Designing a minibinder against RecX

The binder covers a mostly helical surface of the regulatory protein RecX from a Chloroflexota bacterium. Leucine, alanine and methionine side chains lie there among arginines, a lysine and a histidine, and a short loop exposes backbone groups that can form hydrogen bonds.

Target sequence: MEHGFLGDQTFAEHYVRRRSRSLGPLAISAELAARGVDRETAERALERLDPHKQLLAAHRLADRLAGNTRYASYRELLHSVGAKLLRRGFPMNVARAVCEGVWRGTGDTPDP

Starting binder, 85 residues: SPADDRRWTLQVQDANGNGLLMIALRSKREALRVARRTLRRRYDVVRIEEVDTGYPDWIELRAVTRAGEELTAYLLLRTPDDDDD

Computed backbone of the complex, before any changes:
């Protein structure tokens, strides 16, 4: 594929940086594939994604979803907030880490 | 029909919770069919067990590959706030 001023790898890396502010890597991978970026190029671009920025994006979404809601259990929080994180392309290890942090912030209940 | 507006997300993950695949699907039946087919054909899974989560909009399949690797497939019903963007 021919590009105007940037190569496929540069395009994919810029795309990942921009979209990772609001989406997890699985959703970004799907978007890159839909734009015709080959799998290997997309994988290399996603490998450059800063894990800290991924956690920040997931945590911002989780805070918005949790809002002022009190959850009766961690399981209910994970079912509500965690499911949304998963549907936005964040993997379970990220979703669990963020939900555990949100749960601890609302109380001192031990994490299951 | 109201069922046609509902969407299911399939996410497959490795034993460490790293994401391997995400697909959007139209129905629970289709999501289950595609999940089992993908697990068997793409990941060489030889054993699949459905875990009762207690939530009908959250289905969890635990799978083991021929090589002995554990995978998990999550099937999640999209909610209205997924559409708000």
């Amino acid at each position: 594929m021919e590009h105007g001023f940037l190569g496929d790898q540069t395009f994919a890396e810029h795309y990942v940086r921009r979209r990772s502010r609001s989406l997890g890597p699985l959703a970004i991978s799907a978007e890159l594939a839909a734009r015709g970026v080959d799998r290997e190029t997309a994988e290399r671009a996603l490998e450059r994604l800063d894990p800290h920025k991924q956690l920040l994006a997931a945590h911002r979404l989780a805070d918005r979803l949790a809002g002022n809601t009190r959850y009766a259990s961690y399981r209910e929080l994970l079912h509500s907030v965690g499911a949304k994180l998963l549907r936005r392309g964040f993997p379970m290890n990220v979703a669990r880490a963020v939900c555990e942090g949100v749960w601890r912030g609302t109380g001192d209940t031990p994490d299951p | 029909s109201p069922a046609d507006d509902r969407r299911w997300t399939l996410q497959v993950q490795d034993a460490n919770g790293n994401g391997l695949l995400m697909i959007a699907l139209r129905s629970k039946r289709e999501a289950l069919r595609v999940a089992r087919r993908t697990l068997r054909r793409r990941y060489d899974v030889v054993r699949i067990e459905e875990v009762d989560t207690g939530y009908p909009d959250w289905i969890e399949l635990r799978a083991v590959t021929r090589a002995g690797e554990e995978l998990t497939a999550y099937l999640l019903l999209r909610t209205p706030d997924d559409d708000d963007d």

Every structure and outcome here is a prediction drawn from a computer model of the interface, and none is measured. Each mutant is made from, and compared with, the best design so far, called the parent sequence. Swaps are always in the binder, and because they come in groups, explanations are inferences.

1. What happens with Q11N, N16H and Y55L? Q11 touches target L26 and hydrogen-bonds to the backbone of L86 and F90, N16's backbone bonds to target N93, and Y55 lies against target R75 and H79. The predicted effect is strongly negative. N11 keeps only the L86 bond and L55 loses R75, so thinner contact at two sites may be responsible.

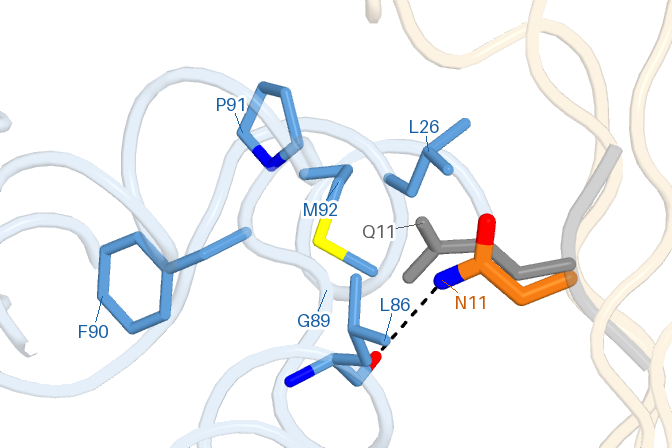
Q11N is shown near target L26, L86 and F90, with the old side chain gray, the new one orange and target residues blue. Each close-up shows one of several predicted models, with close polar atoms joined by dashes; only those that persist from model to model count as bonds in the text.

2. How about Q11I, M22L, W58F and L77Q? Besides Q11's bonds, these involve M22 against target L26, A27 and G89, W58 across target L78, H79, A83, L86 and M92, and L77's backbone bond to target R87. This mutant has a negative predicted effect. Isoleucine cannot make Q11's hydrogen bonds, L22 keeps only L26, F58 reaches only H79 and A83, and the R87 bond fades. Lost bonding and reduced burial probably both contribute.

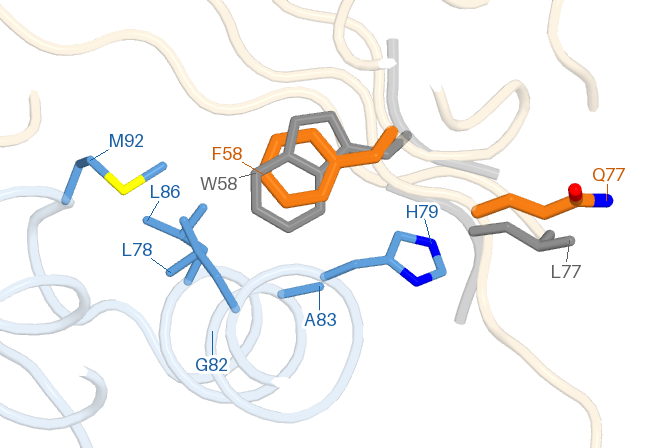
W58F and L77Q appear with target L78, H79, A83, L86 and M92.

3. What if Q11N comes with L10I, L21A and T79E, at positions with little or no target contact? The effect is predicted to be negative. N11 again misses target L26 and the F90 backbone, a plausible cost, while E79 only grazes target R87.

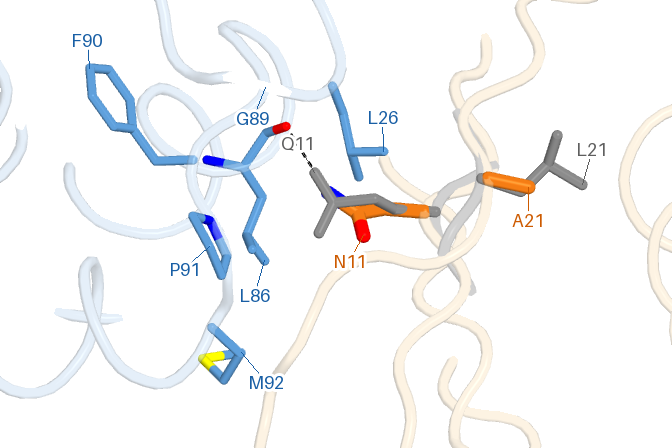
Q11N and L21A are drawn with target L26, L86 and F90.

4. What follows from N16D, L25A, Y43F and T79E? N16's backbone bonds to target N93, T79 grazes target R87, and the other two make no lasting contact. The predicted effect is positive, and this mutant becomes the parent sequence. E79 now rests against R87 in a salt bridge and Q11 gains packing with target L86, though D16 loosens from N93. The charge pair may help, but T79E made no such bridge in the previous mutant, so context seems to matter.

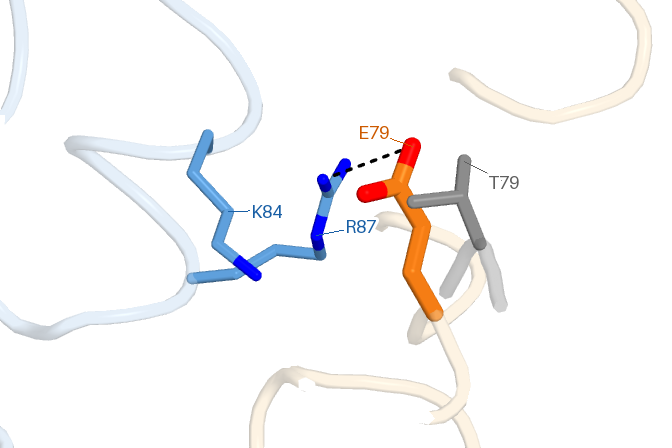
T79E is shown beside target K84 and R87.

5. Where do Q11W, M22I and E79D lead? Q11 bonds to the target backbone, M22 touches target L26, A27, R87 and G89, and E79 pairs with R87. The predicted effect is sharply negative. No reliable arrangement of the complex emerges, perhaps because tryptophan is too large for the space Q11 occupies.

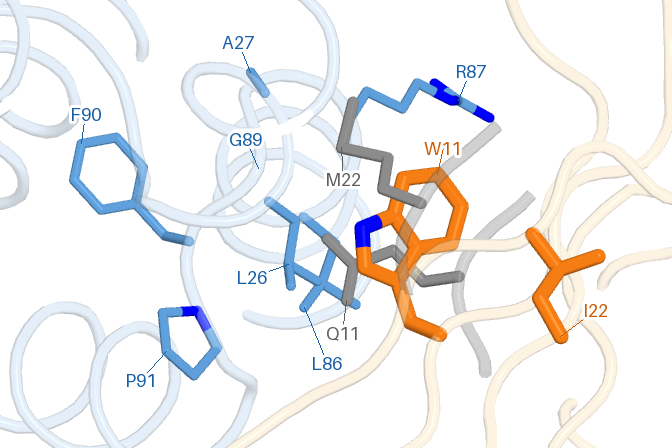
Q11W and M22I appear with target L26, A27, L86 and F90.

6. What do G17R, R42Q, L76V and D81N do? G17 bonds backbone to backbone with target M92 and N93, R42 sits near target R39, L76 touches target L86 and R87, and D81 pairs with target K84. Their predicted effect is strongly negative. The G17 bonds and the salt bridge vanish, and V76 meets target A83 instead. Arginine may distort a loop that suits glycine, outweighing any relief of repulsion at position 42.

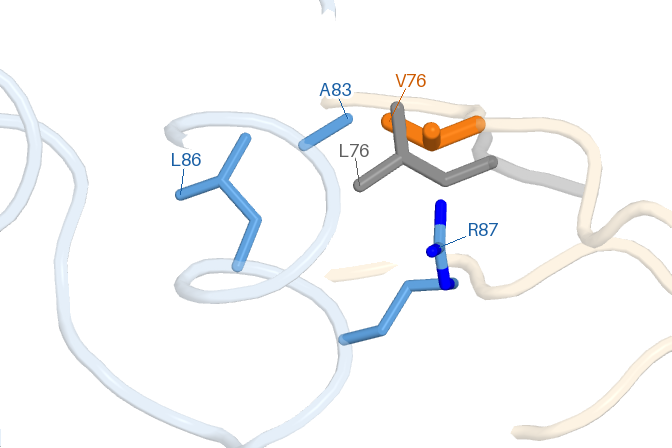
L76V is drawn with target A83, L86 and R87.

7. How does a mutant with T9D, Y74I and R78D fare? T9 rests against target R87, R78 brushes it, and Y74 touches target M92. A large negative effect is predicted. Neither aspartate forms a salt bridge with R87, and although I74 keeps M92, Q11 loses its bond to target F90 and M22 loses some packing. The swaps may disturb how the sheet sits.

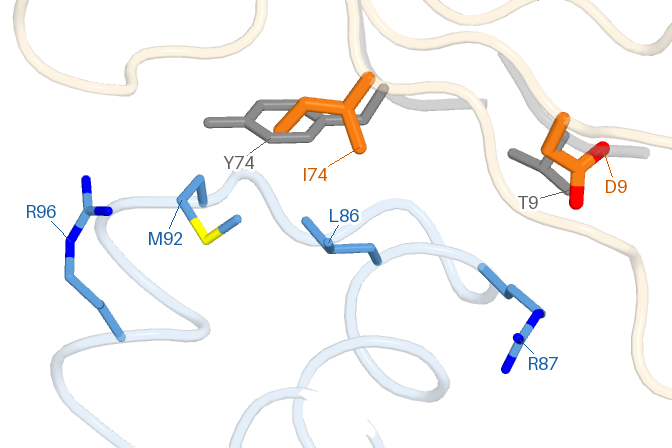
Y74I and T9D are shown with target L86, R87 and M92.

8. What about R42W, Y55S and D57Y? R42 lies near the like charge of target R39, Y55 covers target R75 and H79, and D57 hydrogen-bonds to H79. Here the predicted effect is negative. S55 hardly reaches H79, and neither new aromatic residue finds a steady partner, suggesting that the loop's hold around H79 matters.

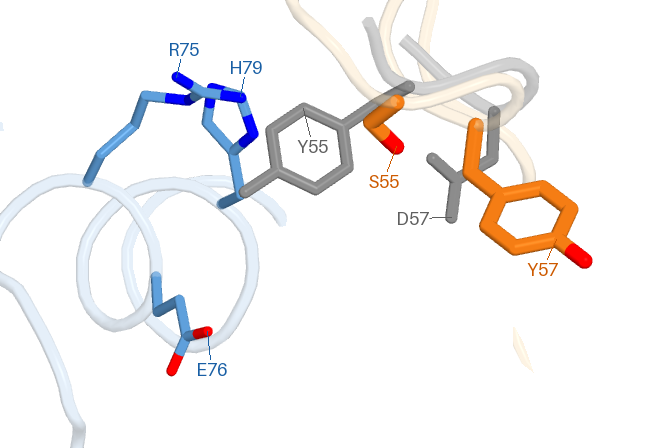
Y55S and D57Y appear beside target R75, E76 and H79.

9. What comes of Q13K, D16K and D82N? Q13 touches target P91 and M92 and bonds to the latter's backbone, D16 grazes target N93, and D82 pairs with target K84 and R87. The predicted effect is heavily negative, and the binder cannot be placed with confidence. All three swaps make it more positive, which probably suits this basic surface poorly.

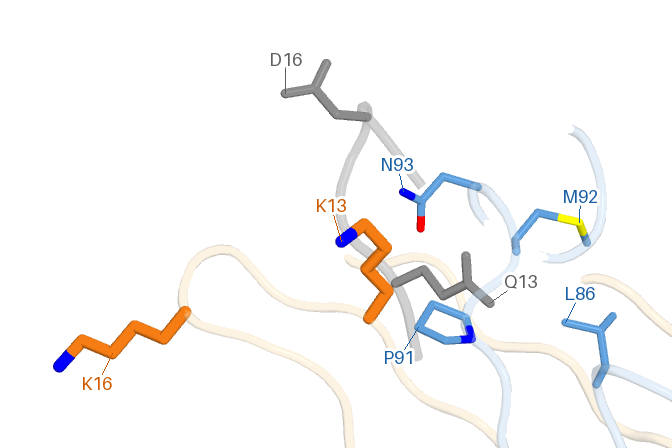
Q13K and D16K are drawn with target P91, M92 and N93.

10. What if the swaps are N18H, G19I, W58T and Y74V? N18 bonds to target N93, G19 skims target L26 and P91, W58 spans the patch around target A83 and L86, and Y74 meets target M92. The prediction is a strongly negative effect. Without a dependable structure the new contacts are unknown, but removing two large rings plausibly hollows out the hydrophobic interface.

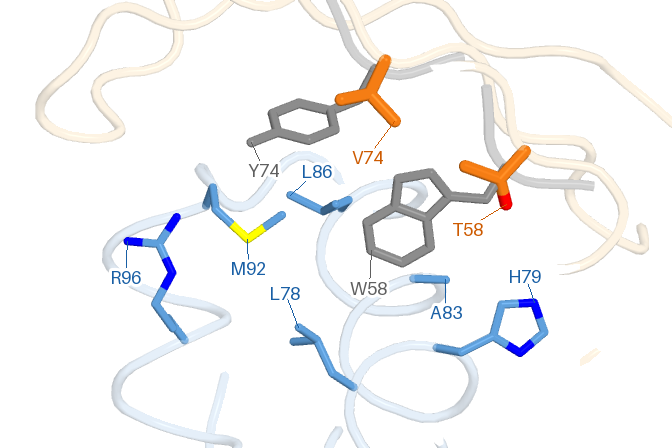
W58T and Y74V are laid onto the parent's pose near target H79, A83, L86 and M92.

11. How do T9Q, Q13L, L21M and R78L play out? T9 touches target R87, Q13 engages target P91 and M92, and L21 and R78 brush target L26 and R87, respectively. The effect is predicted to be very negative. L13 keeps only M92 packing and L78 settles against R87, while Q9 leaves R87 and D81 loses its salt bridge to target K84. These scattered changes single out no cause.

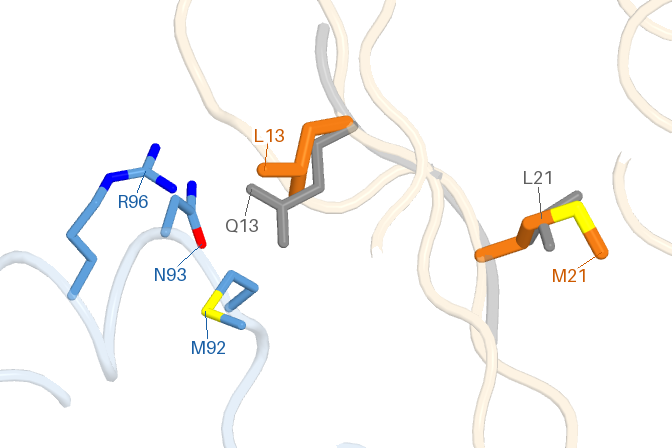
Q13L and L21M appear with target M92, N93 and R96, with the old binder laid onto the new pose.

12. What should we expect from N18L, R42F and L76F? N18 bonds to target N93, R42 neighbors target R39, and L76 sits against target L86 and R87. The predicted effect is negative and large, with no trustworthy placement of the binder. Leucine cannot replace asparagine's side-chain hydrogen bond, and phenylalanine may crowd position 76.

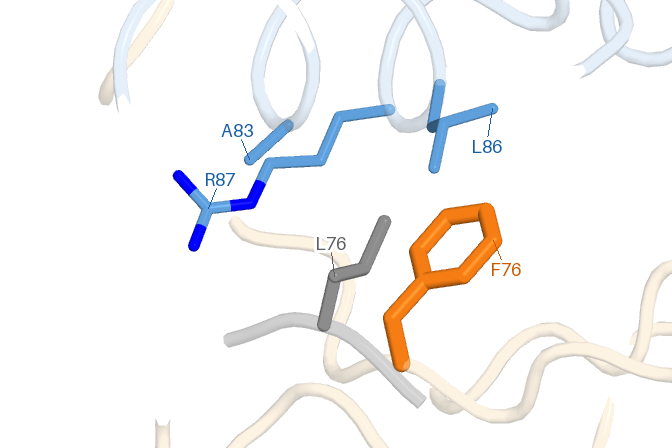
L76F is shown with target A83, L86 and R87.

13. And Y55H, L77F and R78K? Y55 lies against target R75 and H79, while L77 and R78 only skim target R87. These have a strongly negative predicted effect. H55 bonds to H79 but gives up R75, and both F77's backbone and K78 engage R87. Meanwhile D81 loses its salt bridge to target K84 and D82 its R87 packing, so the losses may outweigh the gains.

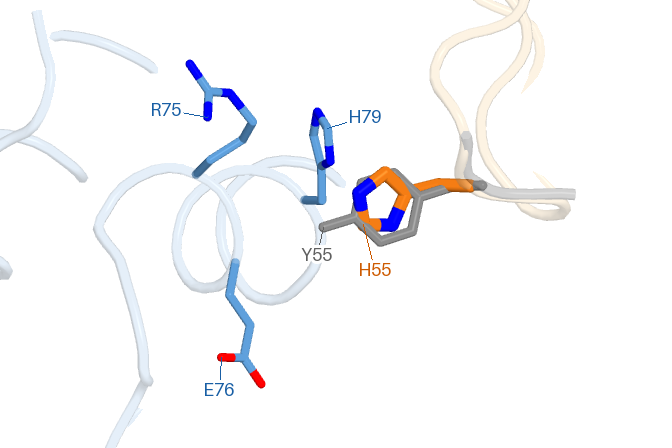
Y55H is drawn beside target R75, E76 and H79.

14. What happens with D16E, D57V, D81V and D85N? D16 grazes target N93, D57 bonds to target H79, and D81 and D85 pair with target K84 and R19, respectively. The predicted effect comes out sharply negative. E16 changes little, but the other three lose their partners and D82 lets go of target R87. Stripping acidic groups probably spoils the match to the target's positive charges.

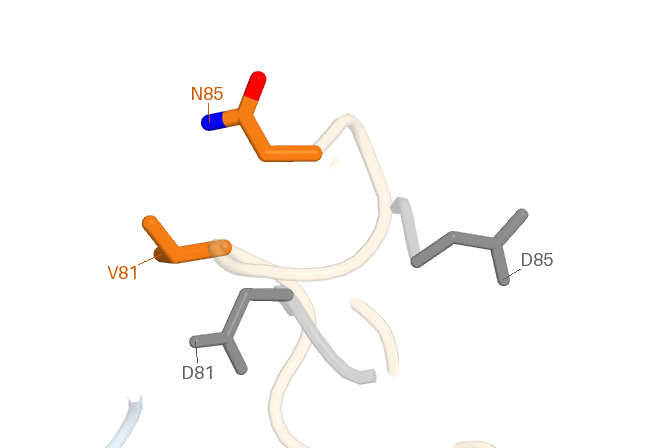
D85N and D81V are shown with the old binder laid onto the new pose and no target residue near enough to draw.

15. Where do Q11N, Q13A and L77A take us? Q11 touches target L26 and L86 and bonds to the L86 and F90 backbone, Q13 engages target P91 and M92, and L77 brushes target R87. The effect is predicted to be positive, making this the parent sequence. This time N11 holds both backbone bonds, and Y74 gains target L86, although A13 scarcely reaches M92. Unlike the earlier Q11N mutants, this one has a small neighbor at 13, which may let the shorter amide approach closely.

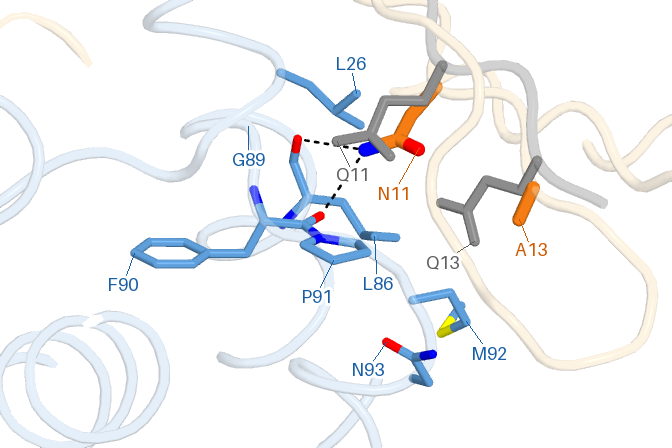
Q11N and Q13A appear with target L86, F90, P91 and M92.

16. What do M22Q, Y55R, D57W and L76I bring? M22 touches target L26 and A27, Y55 covers target R75 and H79, D57 bonds to H79, and L76 meets target A83, L86 and R87. A strongly negative effect is predicted. R55 gains a salt bridge to target E76, W57 bonds to H79's backbone and I76 keeps its partners. However, Q22 loses A27, R55 loses R75 and N11 loses its bond to target F90, which may count for more.

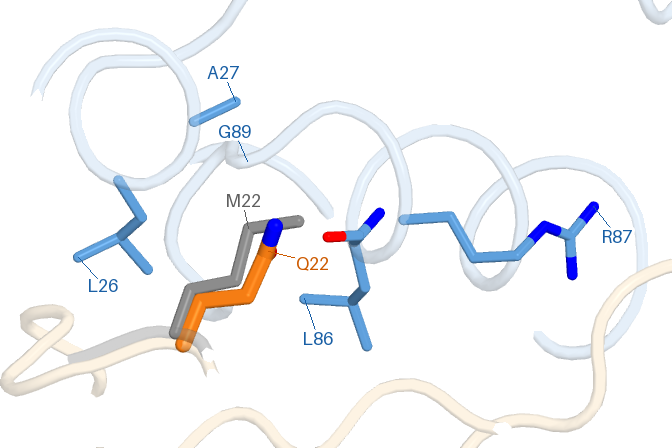
M22Q is shown with target L26, A27 and G89.

17. How about Y55M, L76A, D81A and D82N? Y55 covers target R75 and H79, L76 sits by target L86, D81's backbone bonds to target K84, and D82 pairs with K84 and R87. The predicted effect is heavily negative. M55 retains only H79, A76 makes just glancing contact, and the tail's bond and salt bridges disappear. Lost packing and lost charge pairing likely add up.

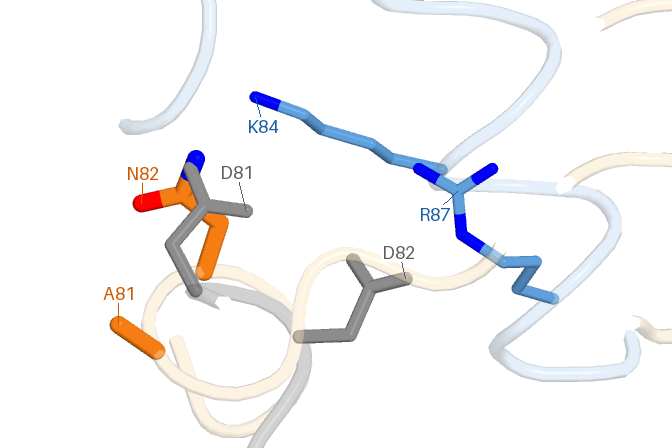
D82N and D81A are drawn with target K84 and R87.

18. What results from A13G, Y55F and Y74F? A13 grazes target M92, Y55 touches target R75 and H79, and Y74 touches target L86 and M92. The effect is predicted to be strongly negative. Both rings keep their partners, yet the binder shifts, and D16 and G17 lose backbone bonds at target M92 and N93. Glycine may loosen the strand leading into that loop, though the missing hydroxyls could also matter.

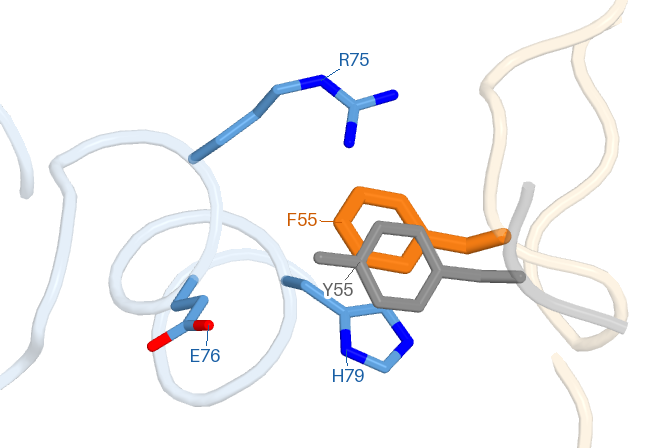
Y55F appears beside target R75, E76 and H79.

19. What of N18D, L21M, L76N and D84E? N18 bonds to target N93, L21 brushes target L26, L76 meets target A83, L86 and R87, and D84 has no steady partner. The predicted effect is very negative. N76 keeps only R87, D18 leaves N93, and D16 and G17 lose backbone bonds there too. A displaced loop and a polar group in a hydrophobic site are the likely costs.

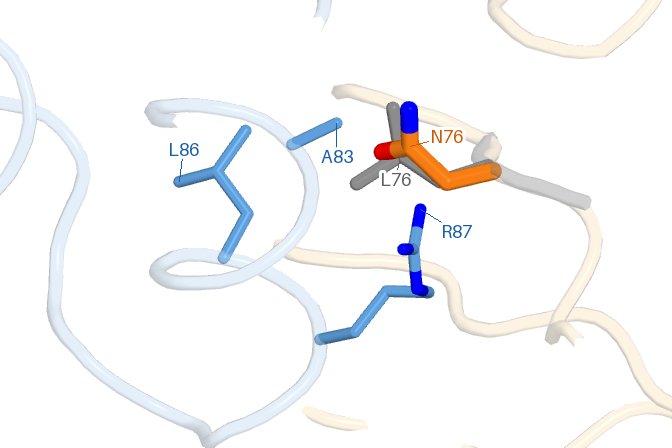
L76N is shown with target A83, L86 and R87.

The best design overall is mutant 15, which carries Q11N, Q13A, N16D, L25A, Y43F, L77A and T79E and is predicted to improve on the start.

Its sequence: SPADDRRWTLNVADADGNGLLMIAARSKREALRVARRTLRRRFDVVRIEEVDTGYPDWIELRAVTRAGEELTAYLLAREPDDDDD

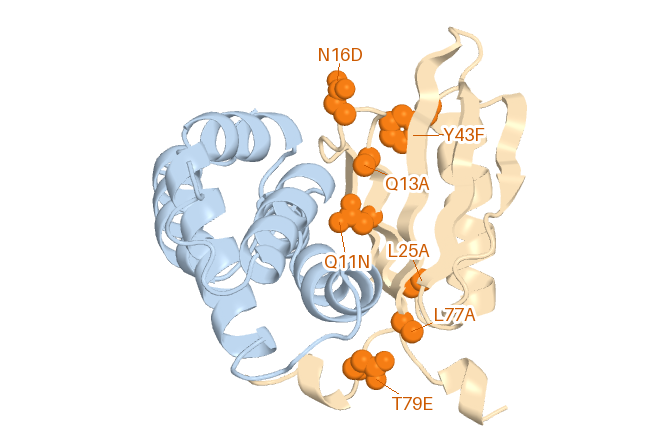
The whole final complex is shown with the target pale blue, the binder pale orange and side chains that differ from the start as orange spheres.

What, then, does this target want? The predictions favor a hydrophobic center: binder W58 over target L78, H79, A83 and L86, Y74 against target L86 and M92, L76 beside target A83, L86 and R87, and M22 on target L26 and A27. They favor an amide at binder position 11 that reaches the backbone of both target L86 and F90, with asparagine doing so in the design that has alanine at 13.

Around that center, they favor binder G17 and N18 holding the target's M92 and N93 segment, Y55 and D57 around target H79, and an acidic tail, including D82, facing target K84 and R87. As far as grouped swaps can show, the things to avoid are shrinking the central aromatic residues, replacing the leucine at 76, putting hydrophobic side chains at 11 or bulk into the loop at 17 to 19, and removing negative charge opposite this basic surface.